A surface that mixes oily side chains, charges of both signs and exposed backbone poses an awkward problem: a binder has to cover the greasy parts without burying polar groups that then have no partner. This site on holo-ACP synthase from Paenibacillus, formed by helices, a strand and loops, presented that mixture to a nanobody.

The target sequence was: MIGVGTDIVNFSHLRAITLVQEDPFIQKTYTPNEIAQAISRPEPFYYYVTRFAGKEAVFKSLAISGEGVSLKEIEILNDAEGRPNVILHGEIAKRVLQSSCAQVKISLSYDTDYAVAFAIAADGRSI

The starting nanobody was: QVQLQESGGGLVQPGGSLRLSCAASGTISMLWGSGWYRQAPGKERELVASIYRAGVTDYAESVEGRFTISRDNVKNTLYLQMNSLKPEDTAMYYCRDFIEDSWGQGTQVTVSS

Predicted starting complex, target first:
């Protein structure tokens, strides 16, 4: 195990996120693939907020510098069974390759008012 | 609602430095994600630097290594330290709270000899 990260997000703090085309927050924070998954849902807001919490939890688990990187470099996509998977890109991926981290596992959940994310960065030995 | 007020702009020579401040009143929403934008005459507003709650910061290529974004959570204030200023950095600078989608009124930065 390399590290753990958690994040909790109150929906009321993020309710003002606009879902309009070309929203700078959405474009800065999410990949085209994440946006495509979000807009396919009845309520894209919950997809965005849980991934925001997820990206923050993943970052914390990596124990790397956050200077000059973007949350877009932490991509969280559902597979065919609806399970979230983490894909690292860009400078974050580069810094992670310089560590013993081989994979990141994530779990996301939410209730009425909160989203929670939990992430484990692992060295690729049996978990 | 959050209200944002920029300050710290001015006239400076090339190679000089300025520190912009953005005071926020209201909620804690600025803590989740905020940034600085700039708009030069005849151009569209562009994102210059951003900072998120967990300490992730990012910069436009044109300012990387010269500008530093930071936040004082006690004072609810966002900063932009601007070093090695160039004439092409001349613009109106705005702070923005990403969550409330709020903008400040702007502060002018002019870099000329």
């Amino acid at each position: 195990m390399i590290g753990v990260g958690t994040d909790i997000v109150n929906f009321s703090h993020l309710r003002a996120i606009t879902l309009v085309q070309e929203d700078p927050f959405i474009q800065k924070t999410y990949t085209p693939n994440e946006i495509a998954q979000a807009i396919s849902r009845p309520e894209p807001f919950y997809y965005y907020v849980t991934r925001f919490a997820g990206k923050e939890a993943v970052f914390k688990s990596l124990a790397i510098s956050g200077e000059g990187v973007s949350l877009k470099e932490i991509e969280i996509l559902n597979d065919a069974e609806g399970r979230p998977n983490v894909i690292l890109h860009g400078e974050i991926a580069k810094r992670v390759l310089q560590s013993s981290c081989a994979q990141v596992k994530i779990s996301l959940s939410y209730d009425t008012d909160y989203a929670v994310a939990f992430a484990i960065a692992a060295d690729g030995r049996s978990i | 609602q959050v209200q944002l007020q920029e300050s710290g702009g001015g006239l400076v020579q090339p190679g000089g430095s300025l520190r912009l401040s953005c005071a926020a009143s209201g909620t804690i929403s600025m803590l989740w994600g905020s940034g600085w934008y700039r708009q030069a005459p005849g151009k569209e507003r562009e994102l210059v630097a951003s900072i998120y709650r967990a300490g992730v910061t990012d910069y436009a290529e044109s300012v990387e290594g010269r500008f530093t974004i930071s936040r004082d959570n006690v004072k609810n204030t966002l900063y932009l330290q601007m070093n090695s200023l160039k004439p092409e950095d001349t613009a109106m600078y705005y702070c923005r709270d990403f969550i409330e989608d709020s903008w400040g009124q702007g502060t002018q930065v002019t870099v000329s000899s």

All structures and binding outcomes here were predicted by computer, and none was measured. Numbering runs sequentially along each chain and follows no antibody scheme. Each step made one substitution in the best nanobody so far, which I'll call the reference.

The first step was Phe98Tyr in CDR3, where the phenylalanine rested against the target's Phe25. Predicted affinity stayed about the same, and the reference was kept. Tyrosine met the same partner, suggesting that the ring still did its job and the added hydroxyl mattered little.

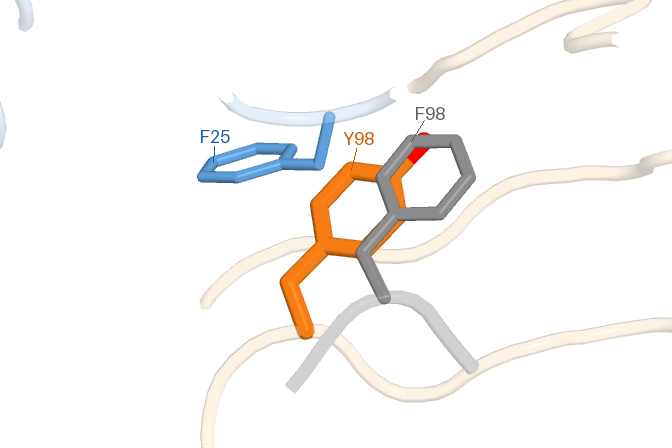
Phe98Tyr beside the target's Phe25, with the old side chain in gray, the new one in orange and the target in blue. Dashes in these pictures mark polar contacts in a single prediction; only those that persist from model to model count as bonds in the text.

Next door, Ile99Ser replaced a side chain that touched the target's His13, Leu14 and Phe25. With serine in place, the nanobody was predicted to bind much as before, and Ile99 stayed. Serine reached only His13 of the three, so the other hydrophobic contacts were apparently dispensable in this design.

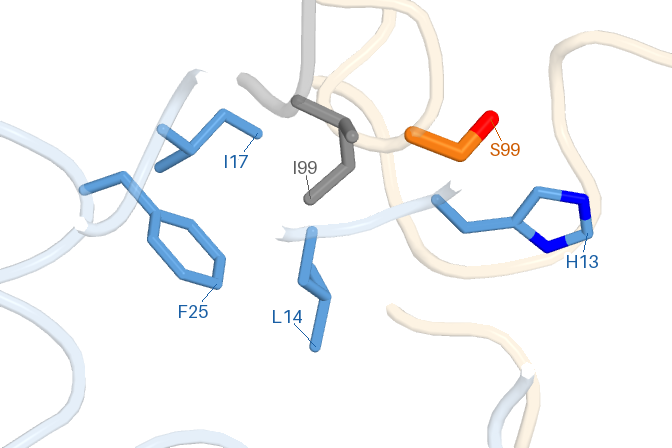
Ile99Ser with the target's His13, Leu14, Ile17 and Phe25.

In CDR2, Ala54Arg changed a small residue lying against the target's Phe59 and Lys60. Computed binding dropped, so alanine remained. The variant could not be placed reliably, leaving no contacts to interpret. A long, positive side chain may have been hard to fit beside that lysine.

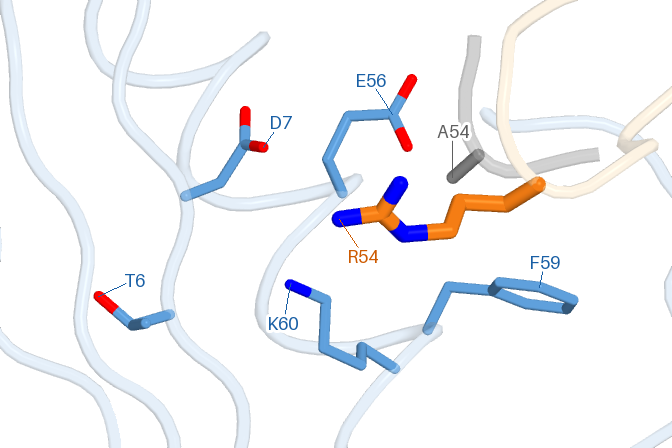
Ala54Arg with the target's Asp7, Glu56, Phe59 and Lys60.

Asp58Val, also in CDR2, replaced an aspartate that formed a salt bridge with the target's Lys28 and touched its Val69 and Ser70. Predicted affinity went down, and the reference stood. This structure was also uncertain, so the loss of the charge pair was only a plausible explanation.

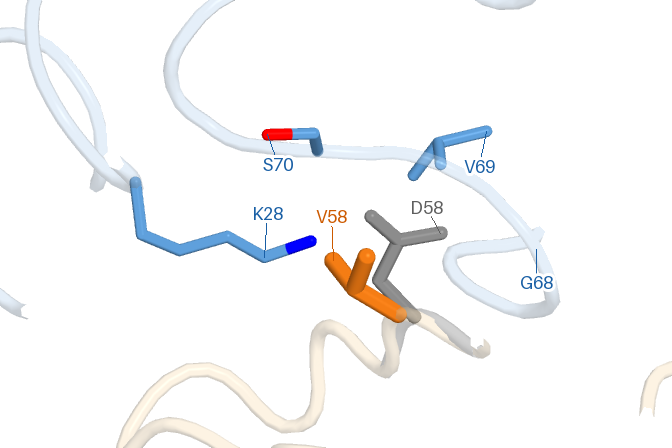
Asp58Val laid onto the earlier design's pose, with the target's Lys28, Gly68, Val69 and Ser70.

Trp32Tyr altered CDR1, where tryptophan lay against the target's Val9 and His13 and hydrogen-bonded to the histidine. The nanobody was now predicted to bind far more tightly, and this variant became the reference. Tyrosine kept the His13 bond and contact while trading Val9 for the target's Leu14 and Phe52. The binder's own Tyr52 also gained hydrogen bonds to the target backbone at Lys28 and Thr29. The smaller ring probably fitted better between the helical residues, letting CDR2 settle too.

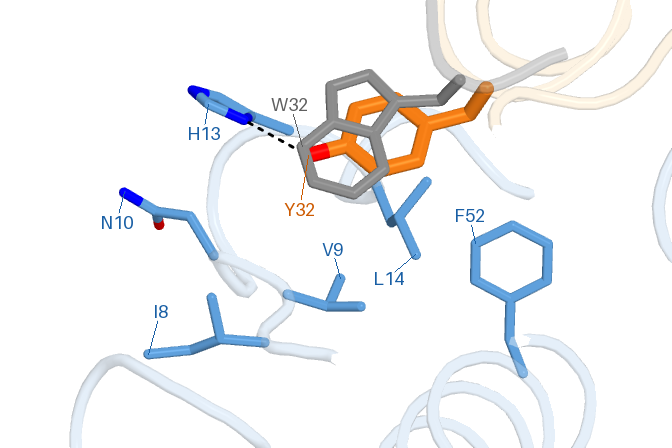
Trp32Tyr among the target's Val9, His13, Leu14 and Phe52.

Tyr52Phe then changed that CDR2 tyrosine, which, besides its hydrogen bonds, touched the target's Lys28, Thr29, Phe52 and Leu71. Modelled binding rose, and the substitution was carried forward. The new ring sat against the target's Phe25, Lys28 and Leu71 with no hydrogen bonds at all. A hydroxyl must shed water to enter an interface, and here its bonds may not have repaid that cost.

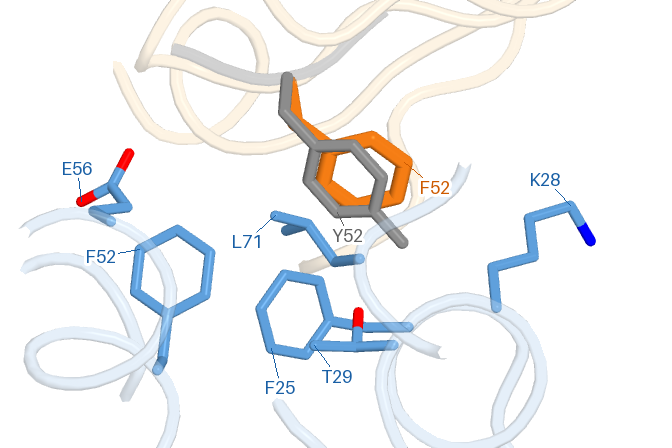
Binder substitution Tyr52Phe with the target's Phe25, Lys28, Thr29, Phe52 and Leu71.

Phe98Val returned to the CDR3 ring, which by now contacted the target's Pro24, Phe25 and Lys28. Predicted affinity fell sharply, and Phe98 was retained. Valine touched only Phe25, the nanobody shifted, and its Tyr32 lost hold of the target's His13. The ring seemed to help position the whole binder.

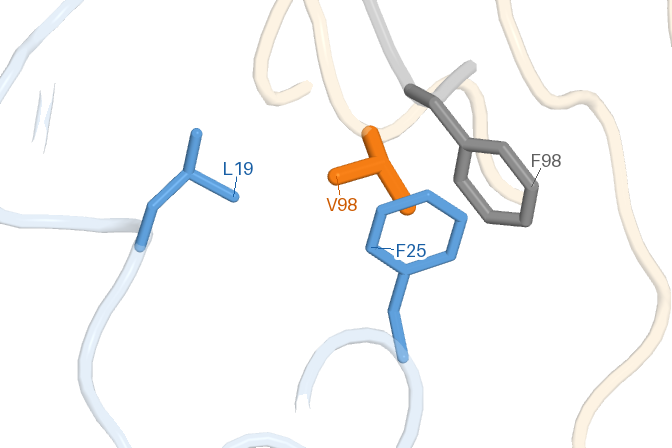
Phe98Val with the target's Leu19 and Phe25, the old binder laid onto the new pose.

Phe98Asn put a small amide in place of the same ring. This variant was expected to bind far more loosely and was discarded. Asparagine lay against the target's Ile17, the pose moved again, and the binder's Arg53 lost its salt bridge to the target's Glu56. Since tyrosine had been tolerated earlier, the likely requirement was an aromatic ring.

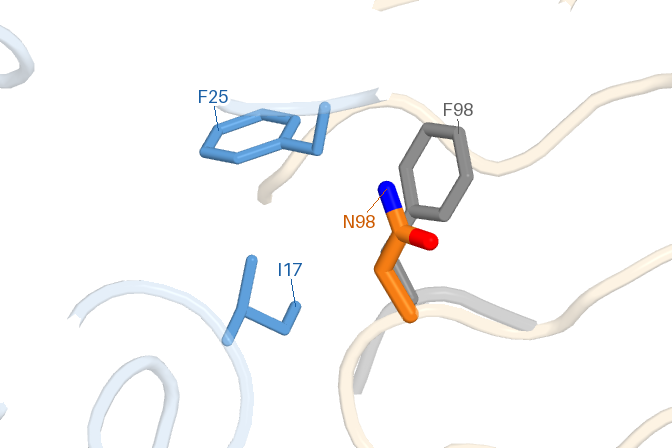
Phe98Asn with the target's Ile17 and Phe25, the old binder laid onto the new pose.

Ser29Tyr enlarged a CDR1 residue that only grazed the target's His13. Computed binding dropped, and serine stayed. Tyrosine made fuller contact with that histidine, so the contacts did not explain the loss.

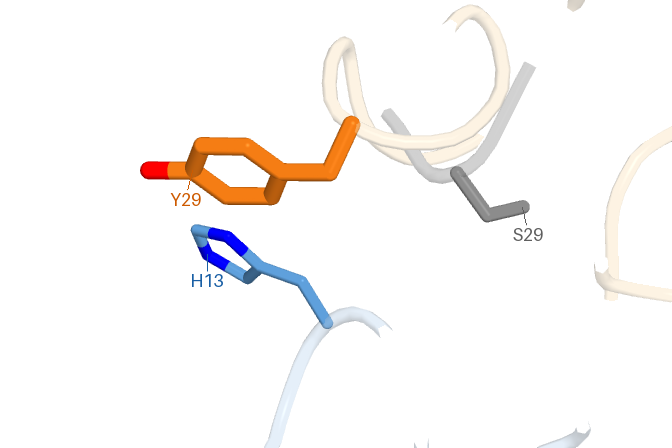
Ser29Tyr beside the target's His13.

Val56Tyr changed a CDR2 valine nestled among the target's Phe59, Val69, Ser70 and Leu71. Predicted affinity went down steeply, leaving the reference unchanged. Tyrosine kept those partners and also reached the target's Ile74, but the binder's Arg53 and Ala54 no longer pressed against the target's Glu56. The larger ring may have propped the neighbouring part of the loop away.

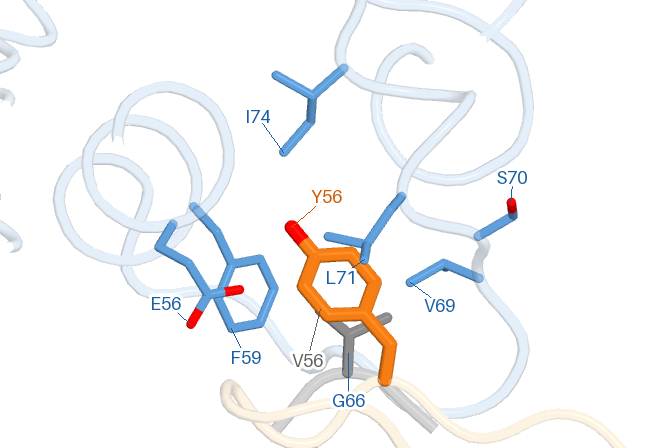
Val56Tyr with the target's Glu56, Phe59, Val69, Ser70, Leu71 and Ile74.

Phe52Leu exchanged the binder ring lying against the target's Phe25, Lys28 and Leu71 for an aliphatic side chain. The variant was predicted to bind more loosely and was set aside. Leucine retained only Leu71, and a new salt bridge from the binder's Asp58 to the target's Lys28 did not make up the difference. Leucine probably lacked the breadth to span this patch.

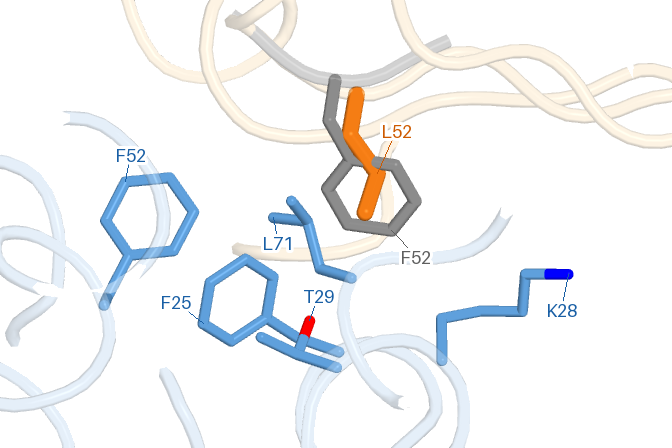
Binder substitution Phe52Leu with the target's Phe25, Lys28, Thr29, Phe52 and Leu71.

Thr57Ala trimmed a CDR2 residue whose backbone hydrogen-bonded to the target backbone at Gly66, Gly68 and Val69. Modelled binding rose, making this the new reference. Alanine preserved those bonds, and the binder's Tyr59 gained one to the target's Glu67. Because the main chain did the pairing, a smaller side chain may have let the two segments lie together more comfortably.

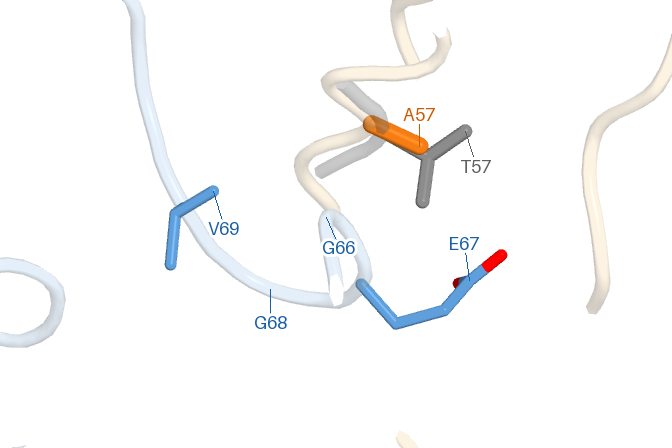
Thr57Ala alongside the target's Gly66, Glu67, Gly68 and Val69.

Tyr32Trp restored the original residue where tyrosine bonded to the target's His13 and touched its Leu14 and Phe52. Predicted affinity went down, so Tyr32 stayed. Tryptophan reached all of those and Val9 too, but made no hydrogen bond to His13, which also lost contact with the binder's Ile28. Tryptophan had made that bond in the starting design and still trailed tyrosine, so fit was the likelier common cause.

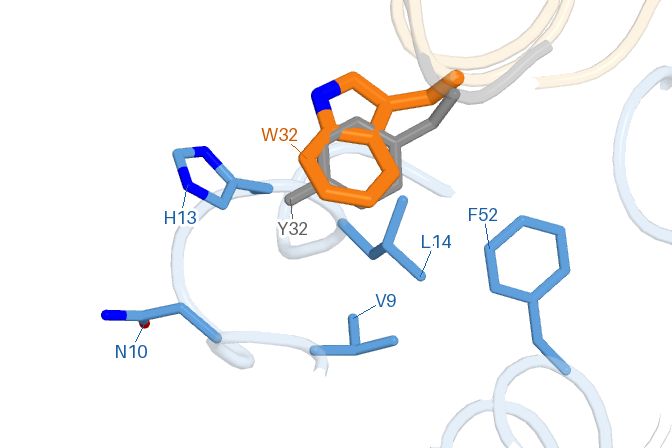
Tyr32Trp among the target's Val9, His13, Leu14 and Phe52.

Arg53Lys altered a CDR2 arginine that formed salt bridges with the target's Asp7 and Glu56 and hydrogen-bonded to its Ile8 backbone. The nanobody was expected to bind about as before, and arginine was kept. Lysine held on to Asp7 and Ile8, gave up Glu56 and touched the target's Phe52. A long, positive side chain appeared sufficient even without both bridges.

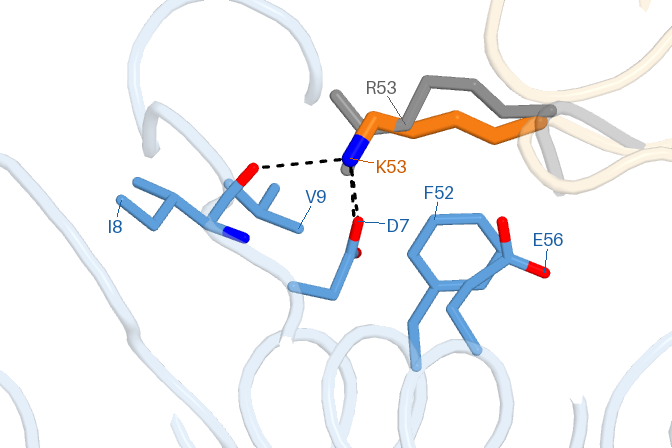
Arg53Lys with the target's Asp7, Ile8, Phe52 and Glu56.

Ser29Tyr was tried on the reference that now carried Ala57, with the serine still just brushing the target's His13. Computed binding dropped again, and the substitution was left out. Tyrosine leaned on that histidine, while the binder's Tyr37 lost a hydrogen bond to the target's Lys28. That loss had not appeared in the earlier attempt, so the shared cause remained unclear.

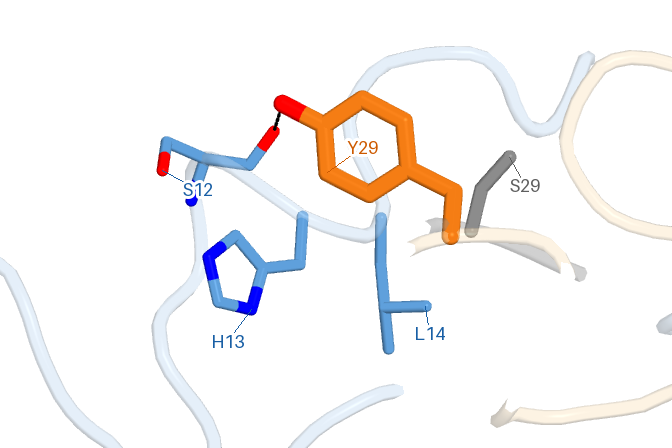
Ser29Tyr with the target's Ser12, His13 and Leu14.

Ile28Thr changed the adjacent CDR1 residue, which also touched the target's His13. Predicted affinity was essentially unchanged, and the reference kept Ile28. Threonine made no persistent contact with the target, which suggested that the isoleucine's contact contributed little.

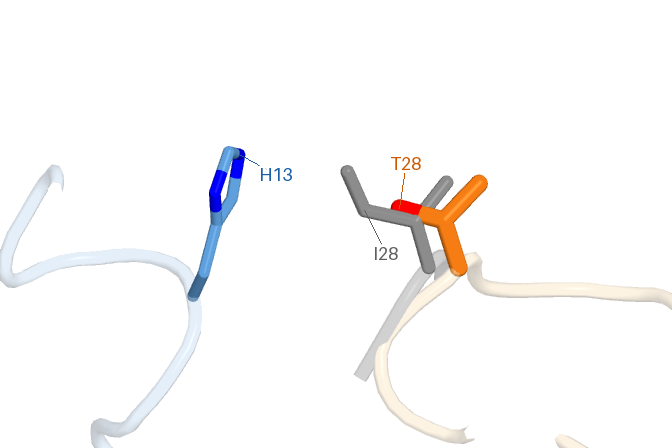
Ile28Thr beside the target's His13.

Phe52Trp enlarged the binder ring that met the target's Phe25, Lys28 and Leu71. The variant was predicted to bind more loosely, so phenylalanine remained. Tryptophan kept Lys28 and Leu71 and hydrogen-bonded to the target's Thr29, but missed Phe25. Tyrosine and leucine had also lacked that contact when compared with phenylalanine, pointing to it as a likely reason for the preference.

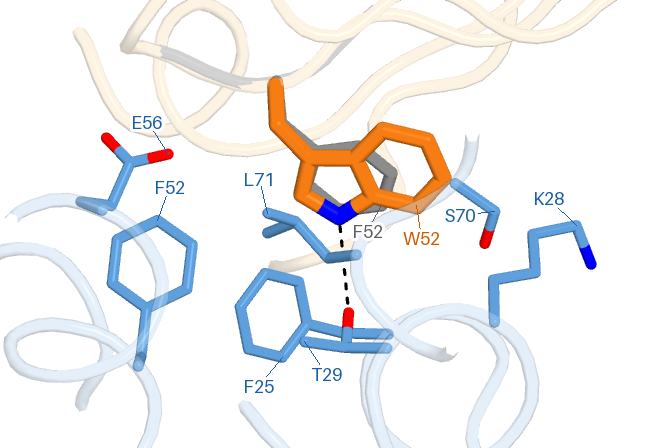
Binder substitution Phe52Trp with the target's Phe25, Lys28, Thr29 and Leu71.

Ala57Leu lengthened the residue whose backbone paired with the target's Gly66, Gly68 and Val69. Modelled binding dropped, and alanine stayed. Leucine preserved the pairing and added a contact with the target's Glu67, so no lost interaction accounted for the result. With threonine also behind alanine, small size seemed to be what this position preferred.

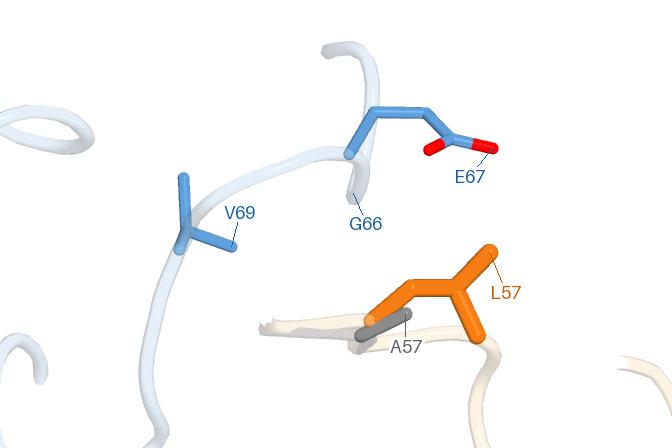
Ala57Leu alongside the target's Gly66, Glu67 and Val69.

Arg53His replaced the arginine linking the target's Asp7, Glu56 and Ile8 backbone. Predicted affinity went down, and the reference held. Histidine touched and hydrogen-bonded to Glu56 but made no salt bridges and lost Ile8. Being shorter and mostly neutral, it probably could not supply the reach and charge that arginine and lysine shared.

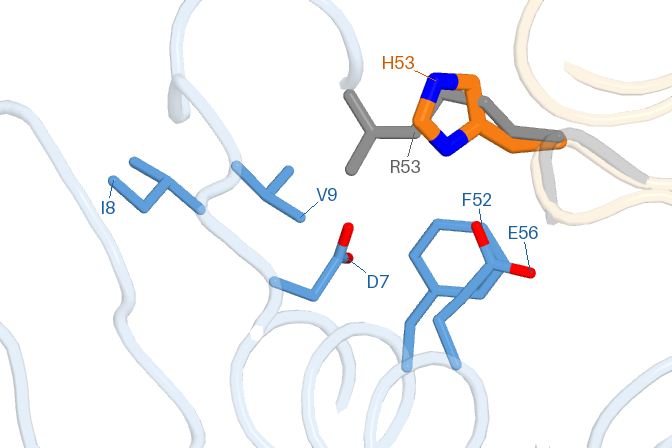
Arg53His with the target's Asp7, Ile8, Phe52 and Glu56.

The best design overall carried Trp32Tyr, Tyr52Phe and Thr57Ala. Its predicted binding was far better than that of the starting nanobody, and its interface was modelled with confidence.

Its sequence was: QVQLQESGGGLVQPGGSLRLSCAASGTISMLYGSGWYRQAPGKERELVASIFRAGVADYAESVEGRFTISRDNVKNTLYLQMNSLKPEDTAMYYCRDFIEDSWGQGTQVTVSS

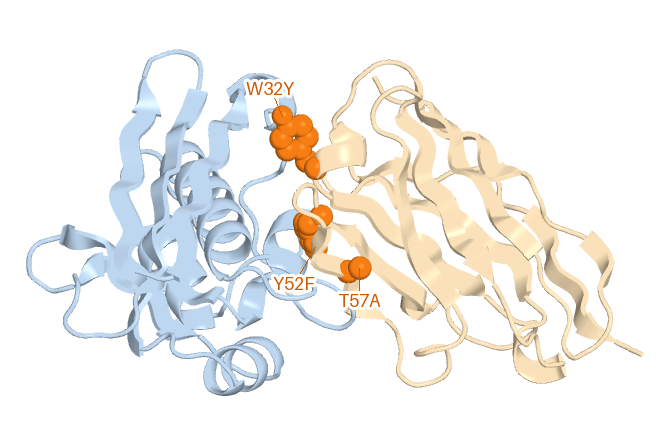
The final complex, with the target in pale blue, the binder in pale orange and the side chains that differ from the start as orange spheres.

For this target, the predictions favored an interface built on well-sized aromatic rings. Binder position 32 did best with tyrosine, bonded to the target's His13 and lying against its Leu14 and Phe52. Binder position 52 preferred phenylalanine, spanning the target's Phe25, Lys28 and Leu71. Binder position 98 appeared to need a ring against the target's Phe25, with tyrosine a match for phenylalanine in the starting design.

Along the rest of CDR2, they favored arginine or lysine at 53 to reach the target's Asp7 and Ile8 backbone, alanine over arginine at 54, and a compact valine at 56 against the target's Phe59, Val69 and Leu71. Alanine suited binder position 57, where the backbone paired with the target's loop, and aspartate was preferred to valine at 58, although its early salt bridge was absent from the final model. The binder's Ile28 and Ile99 each tolerated a smaller polar replacement.

The changes to avoid, on these predictions, were extra bulk at binder positions 29, 32, 52, 54, 56 and 57, loss of the ring at 52 or 98, and a short, largely neutral residue at 53. Added contacts and hydrogen bonds often came with weaker computed binding, and a side chain's fit to its patch was the better guide.